# Reading a nanobody interface, swap by swap

The target is ribosomal RNA small subunit methyltransferase D from Actinomycetota: MRIVAGQWRGRRIVAPPGRDTRPTSDRVREALFSILGPLDGTAVLDLFAGSGALALEALSRGAARAVLVERAPAALKAIRANLEALGASAEVRARDVRAFVRDASAAGGPYDLVFLDPPYRDAAGLGPALELAPLLADSGRVVSETDRRAPLALPALEVTDERRYGDTMIRIHTLP

The starting binder is a 112-residue nanobody: EVQLVESGGGLVQAGGSLRLSCVASGITIRGNLMAWYRQPPGNERDWVATINKDRTRYADSVKGRFTVSRDNAKNTLYLQMNSLEPEDTATYYCWDFKHNIWGQGTLVTVSS

Predicted starting complex, target first:
Amino acid sequence: MRIVAGQWRGRRIVAPPGRDTRPTSDRVREALFSILGPLDGTAVLDLFAGSGALALEALSRGAARAVLVERAPAALKAIRANLEALGASAEVRARDVRAFVRDASAAGGPYDLVFLDPPYRDAAGLGPALELAPLLADSGRVVSETDRRAPLALPALEVTDERRYGDTMIRIHTLP
Amino acid sequence: EVQLVESGGGLVQAGGSLRLSCVASGITIRGNLMAWYRQPPGNERDWVATINKDRTRYADSVKGRFTVSRDNAKNTLYLQMNSLEPEDTATYYCWDFKHNIWGQGTLVTVSS
């Protein structure tokens, strides 16, 4: 997979093997970031970061900082390799996402943009368990990427945009 | 009906100052992430400054010279530009993060 735009446009990044590494396609990433607009000066949180593709794209497009949360050892290895290869700086938190979110005072917020791309095995019961509102800046947006048959609803957030790309559902969630 | 309207551009000599305004209608800008971008003639649009609630960030090329601020009562975003250089010549745009909405732009020309 490749970085689509920004300072690392066209650079290749590695993905970890396995189900938890089914990455957002380059096409879906391009469409998503077109909806989001420019990202200069933003703080970004990538929950279930995988290879870090979403956070790295945001940094490439000018995000001021990113925090990547991932627990899988193969994914963490891929994230660190990608950061090193790009010369990119980001905070990597080797944590379970649910535990990370529950400890909001230690989460390093507020965030302008939160990516939520869970492996489908982890998606059952996930939405109600994730209290993301305390992590968000006032204009913060959460982007959820799921199978189109299992979209996420998040507590205390409302869906303000919804797009379908094949079997993938993208939702943008904001504070009411 | 959501609209951002920039004003305050014009011709200024190098070393001078200008203040740009961006008036919002159809949205309330209080607490929003908003930014200024600029497009020099014949070039791509460049980031200038971001304000997010109380926090500001600046491109290296303008840091220490430019200040972004807002007046919530007037629903207006400002860019104070000091120590202007010919390289600051551009059309300046304000932008709202949440809605991905741009103003029409206001031209700043800095002469030597």

The site on the target is mostly loops: G37 through D40, T42, D112, D138, S139 and L175. Helical residues S34 to L36 and strand residues L113, R141 and T174 complete it. Numbering runs sequentially along each chain, with no antibody scheme.

Every structure here is a model, and every gain, loss or tie is a computational estimate rather than a measurement. Each variant is built on and compared with the reference, the best design so far.

## 1. K53E

Swapping K53 for glutamate in CDR2 leaves predicted binding about the same. The lysine has no steady contact with the target. The glutamate hydrogen-bonds to the backbone of target D138, but also sits near that residue's negative charge, and binder N32 loses its hydrogen bond to target S139. These effects may cancel, and the reference stays.

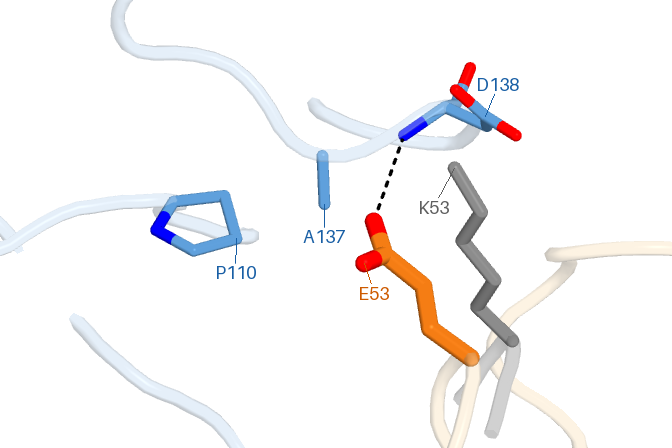
K53E near target P110, A137 and D138, with the old side chain in gray, the new one in orange and the target's residues in blue. The close-ups each come from a single predicted structure, whose polar contacts are dashed; a bond that most other predictions lack is treated as absent in the text.

## 2. N52Y

N52Y, also in CDR2, is expected to hurt badly. The asparagine hydrogen-bonds to target D112, whereas the tyrosine variant has no dependable modelled pose. A large ring may not fit where a short amide reaches the carboxylate.

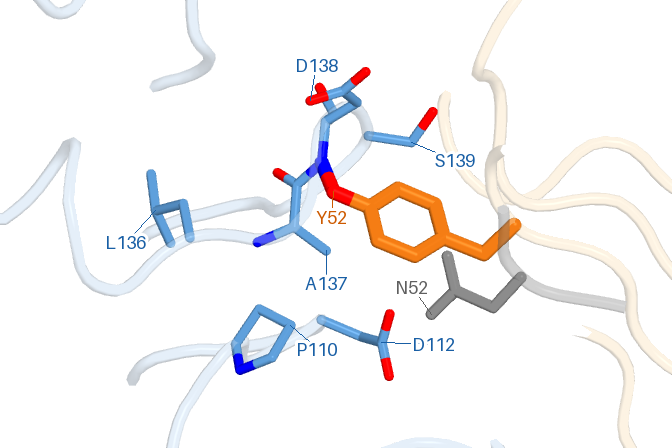
N52Y beside target D112, D138 and S139.

## 3. N52G and F97I

With N52G in CDR2 and F97I in CDR3, predicted binding is far weaker. Glycine has no side chain to bond with target D112. Isoleucine replaces a ring that rests against target T42, D112 and R141, at a position whose backbone also hydrogen-bonds to R141. No convincing complex emerges, and the blame cannot be divided between the swaps.

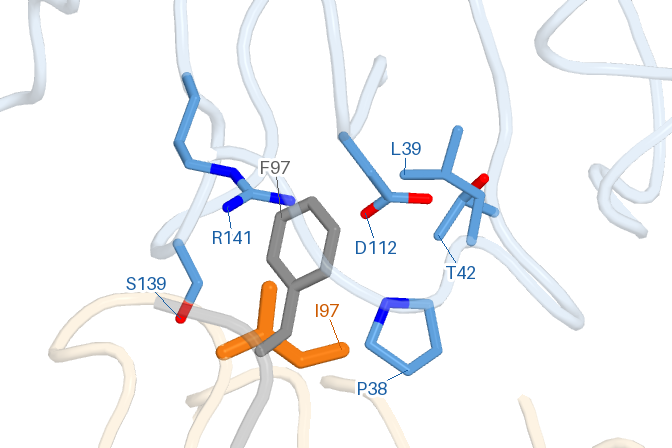
F97I with target T42, D112 and R141 nearby.

## 4. K98H

Predicted binding is weaker with K98H in CDR3. Histidine lies against target S139 and T174 just as lysine does, so the local contacts explain little. Binder N32 again loses its bond to S139, but variant 1 shows that this can happen without a net cost.

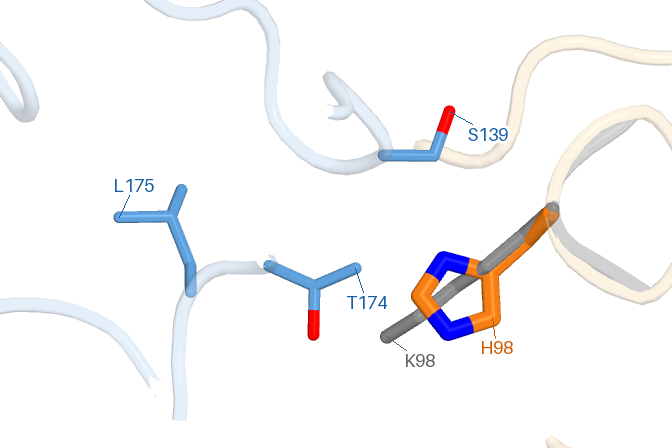
K98H beside target S139, T174 and L175.

## 5. W95S

W95S in CDR3 is expected to hurt a great deal. Tryptophan covers target G37 and P38, and with serine the binder finds no reliable placement. Glycine and proline offer a surface well suited to a broad ring, which a small hydroxyl side chain probably cannot cover.

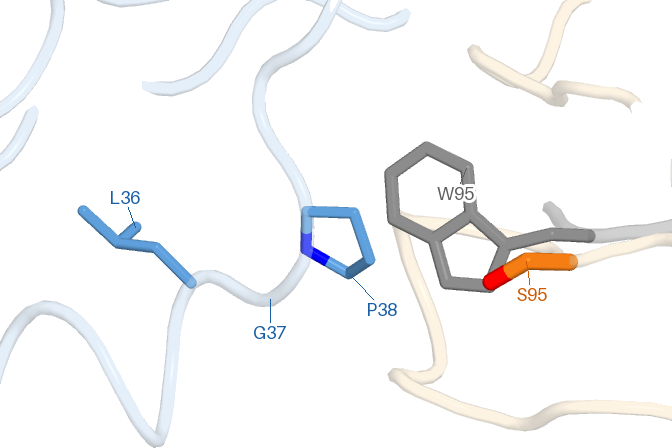
W95S next to target L36, G37 and P38.

## 6. F97E

Glutamate in place of F97 makes predicted binding much weaker, and the pose becomes uncertain. Target R141 might seem a natural partner for an acid, but the phenylalanine also touches target T42 and D112. The swap likely gives up that packing while bringing a negative charge toward D112.

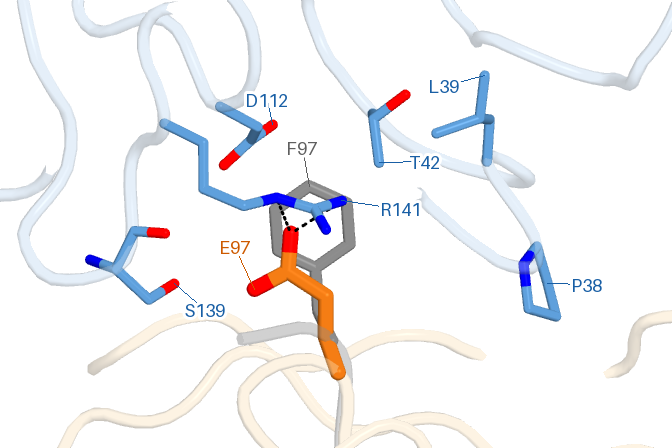
F97E among target T42, D112 and R141.

## 7. L33V

L33V in CDR1 is expected to hurt. Leucine reaches both T42 and D112 on the target, while the shorter valine reaches only D112. The backbone hydrogen bond to target S139 survives, though binder N32's bond to it goes. Reduced reach is a plausible cause.

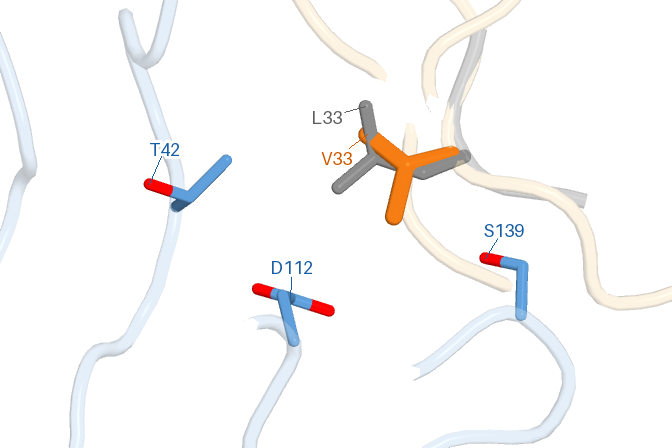
L33V facing target T42, D112 and S139.

## 8. L33P

For L33P, predicted binding falls sharply, and there is no trustworthy pose to inspect. Leucine's backbone hydrogen-bonds to target S139. Proline lacks an amide hydrogen and restricts the backbone, so it may disrupt that bond as well as the packing on target T42 and D112.

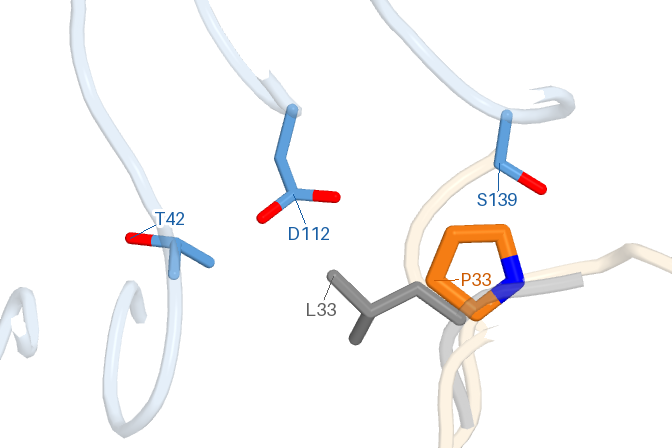
L33P laid onto the earlier design's pose, near target T42, D112 and S139.

## 9. F97L

F97L is expected to hurt severely. Leucine keeps the position hydrophobic, yet the complex cannot be modelled with confidence. This suggests that the patch formed by target T42, D112 and R141 needs the flat shape of a ring. The starting design remains the reference.

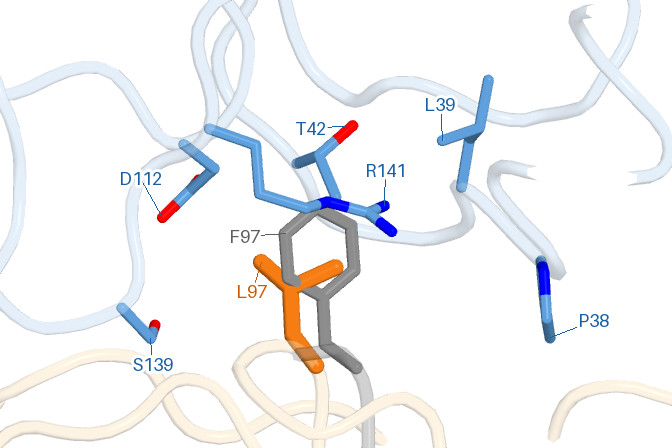
F97L in the region of target T42, D112 and R141.

## 10. N32R

With N32R in CDR1, predicted binding is stronger. The asparagine's hydrogen bond to target S139 gives way to a glancing contact from arginine, while binder F97 now rests on S139 too. The benefit may therefore be indirect, through the seating of the CDR3 ring. This variant becomes the reference.

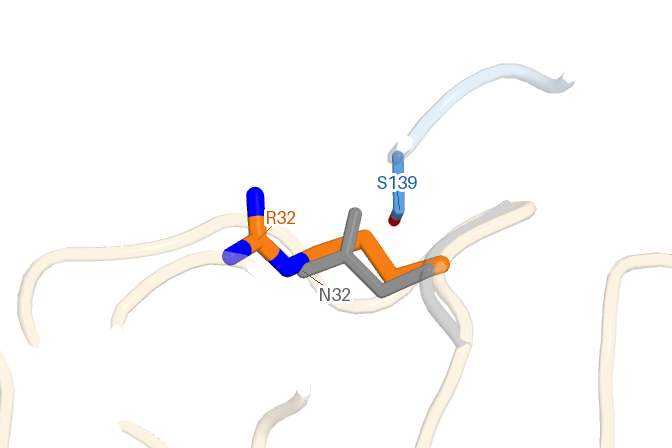
N32R beside target S139.

## 11. R57T and F97L

Combining R57T in CDR2 with F97L gives far weaker predicted binding. Arginine lies against target G41 and A64, whereas threonine only grazes G41. Leucine keeps the packing and backbone bond with target R141 but loses T42, D112 and S139. Binder N100 also comes off target L36.

F97L is the likelier culprit, given its result alone in variant 9, though the effect of R57T is not isolated.

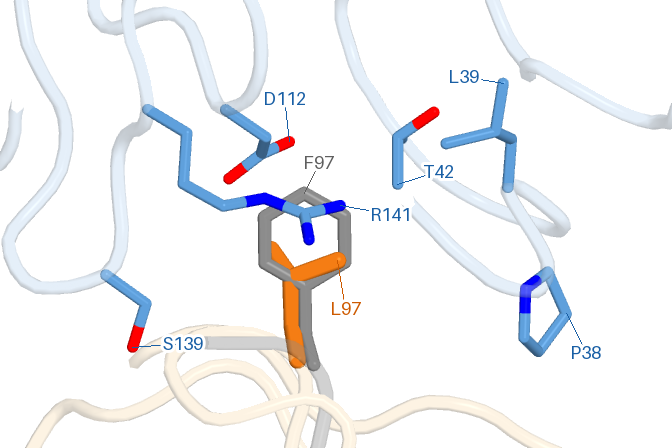
F97L with target T42, D112, S139 and R141 around it.

## 12. R57S

R57S is expected to help. Serine gives up arginine's packing on target G41 and A64 and merely brushes G41, so the contacts do not account for the gain. The swap joins N32R in the reference.

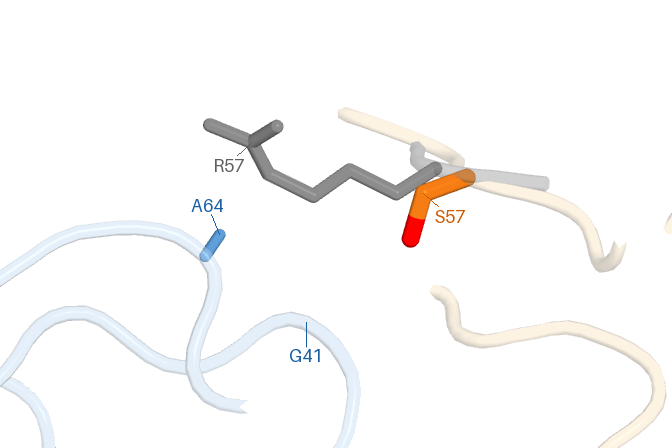
R57S near target G41 and A64.

## 13. T50S and S57H

Together, the CDR2 swaps T50S and S57H make no real difference to predicted binding. Binder T50, which hydrogen-bonds to the backbone of target D40 in the starting design, only skims that residue in the current reference, as does serine. At binder position 57, both side chains make marginal contact with target G41. Both positions appear peripheral here, and neither swap is kept.

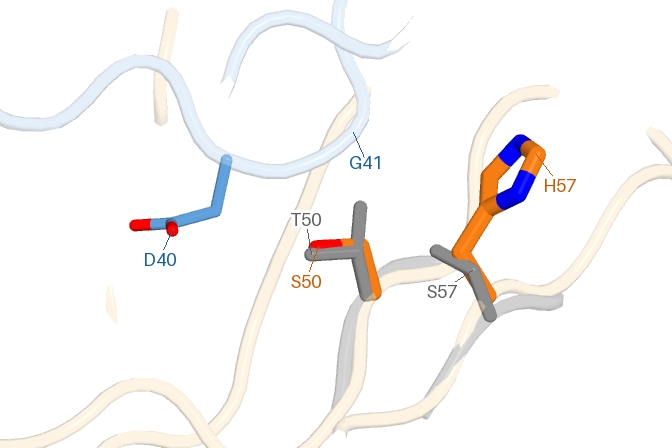
T50S and S57H alongside target D40 and G41.

## 14. F97Y

Predicted binding gets stronger with F97Y. Tyrosine preserves the packing on target T42, D112, S139 and R141, along with the backbone bond to R141. It also adds a hydrogen bond to the backbone of D112, presumably through its hydroxyl. Gaining a polar anchor while keeping the ring is the likely advantage, and Y97 enters the reference.

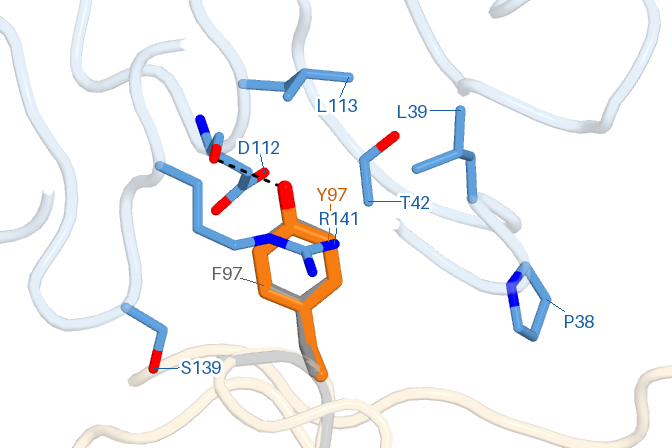
F97Y among target T42, D112, L113, S139 and R141.

## 15. G31N and L33F

The CDR1 pair G31N and L33F is expected to help. Binder position 31 hardly meets target D138 with either residue. At position 33, the reference's leucine now packs only against target D112, and phenylalanine regains T42 while keeping the backbone bond to S139. The contacts point toward the larger ring, but neither swap is tested alone. Both are carried forward.

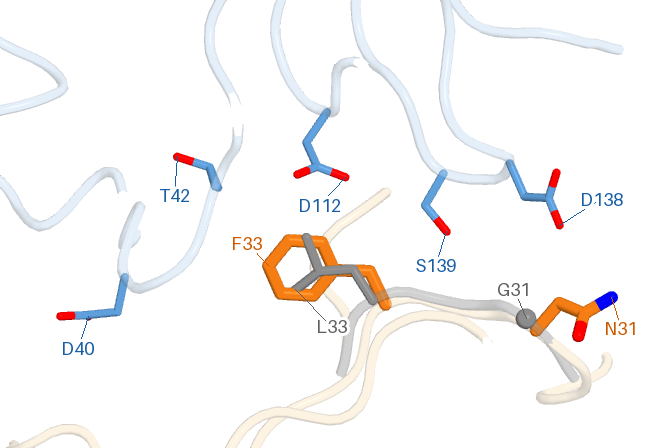
L33F and G31N near target T42, D112, D138 and S139.

## 16. Y97N

Y97N leaves predicted binding far weaker. Asparagine retains only the backbone bond to target R141, losing all of the ring's packing and the bond to target D112. Binder K98 also loses contact with target S139. A small polar group apparently cannot stand in for the ring.

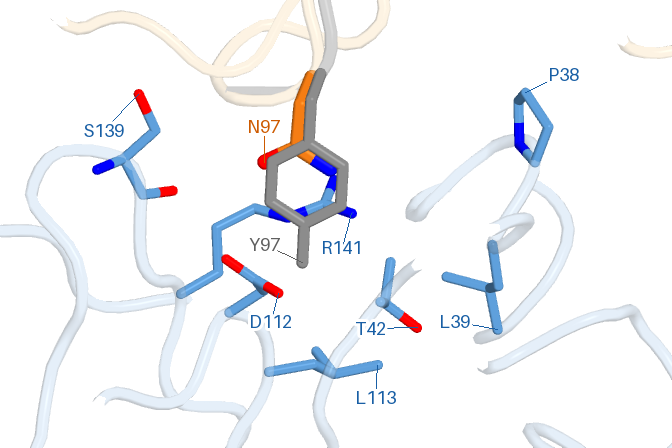
Y97N by target T42, D112, S139 and R141.

## 17. F33K

F33K is expected to hurt. Lysine forms a hydrogen bond to target T42 and a salt bridge with D112, and the backbone bond to S139 remains. Those attractive interactions replace phenylalanine's packing, however, and may not repay the cost of stripping water from a charged, flexible side chain. F33 stays.

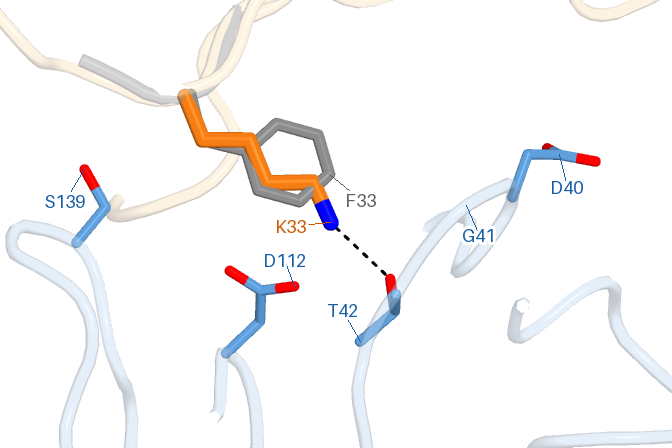
F33K facing target T42, D112 and S139.

## The resulting design

The best design is variant 15, which carries G31N, N32R, L33F, R57S and F97Y. Its predicted binding is far stronger than the starting nanobody's, and its interface is modelled with confidence.

Its sequence is: EVQLVESGGGLVQAGGSLRLSCVASGITIRNRFMAWYRQPPGNERDWVATINKDRTSYADSVKGRFTVSRDNAKNTLYLQMNSLEPEDTATYYCWDYKHNIWGQGTLVTVSS

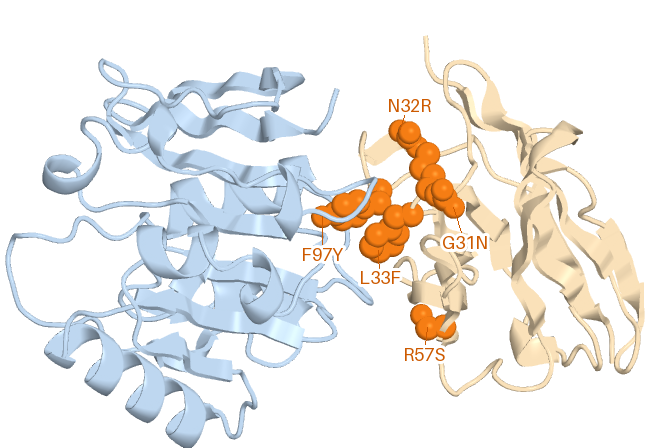
The whole final complex, with the target in pale blue, the binder in pale orange and the side chains that differ from the start as orange spheres.

## What this target wants

The predictions favor hydrophobic cover over target T42 and D112. Binder position 97 needs an aromatic ring, preferably tyrosine, which also bonds to the backbone of D112. Position 33 does best with a large hydrophobic side chain and a backbone able to bond with target S139.

Around this core, the models favor tryptophan at binder position 95 over target G37 and P38, asparagine at 52 for its bond to D112, and lysine over histidine at 98 beside S139 and T174. Arginine at 32 and serine at 57 are preferred to the starting residues despite little direct contact. Binder Y37, W47, N100 and W102 complete the interface along target I35 to D40, though no variant tests them.

The predictions argue against leucine, glutamate or asparagine at 97, valine, proline or lysine at 33, serine at 95 and tyrosine at 52. They also caution against trading the packing on target T42 and D112 for a salt bridge.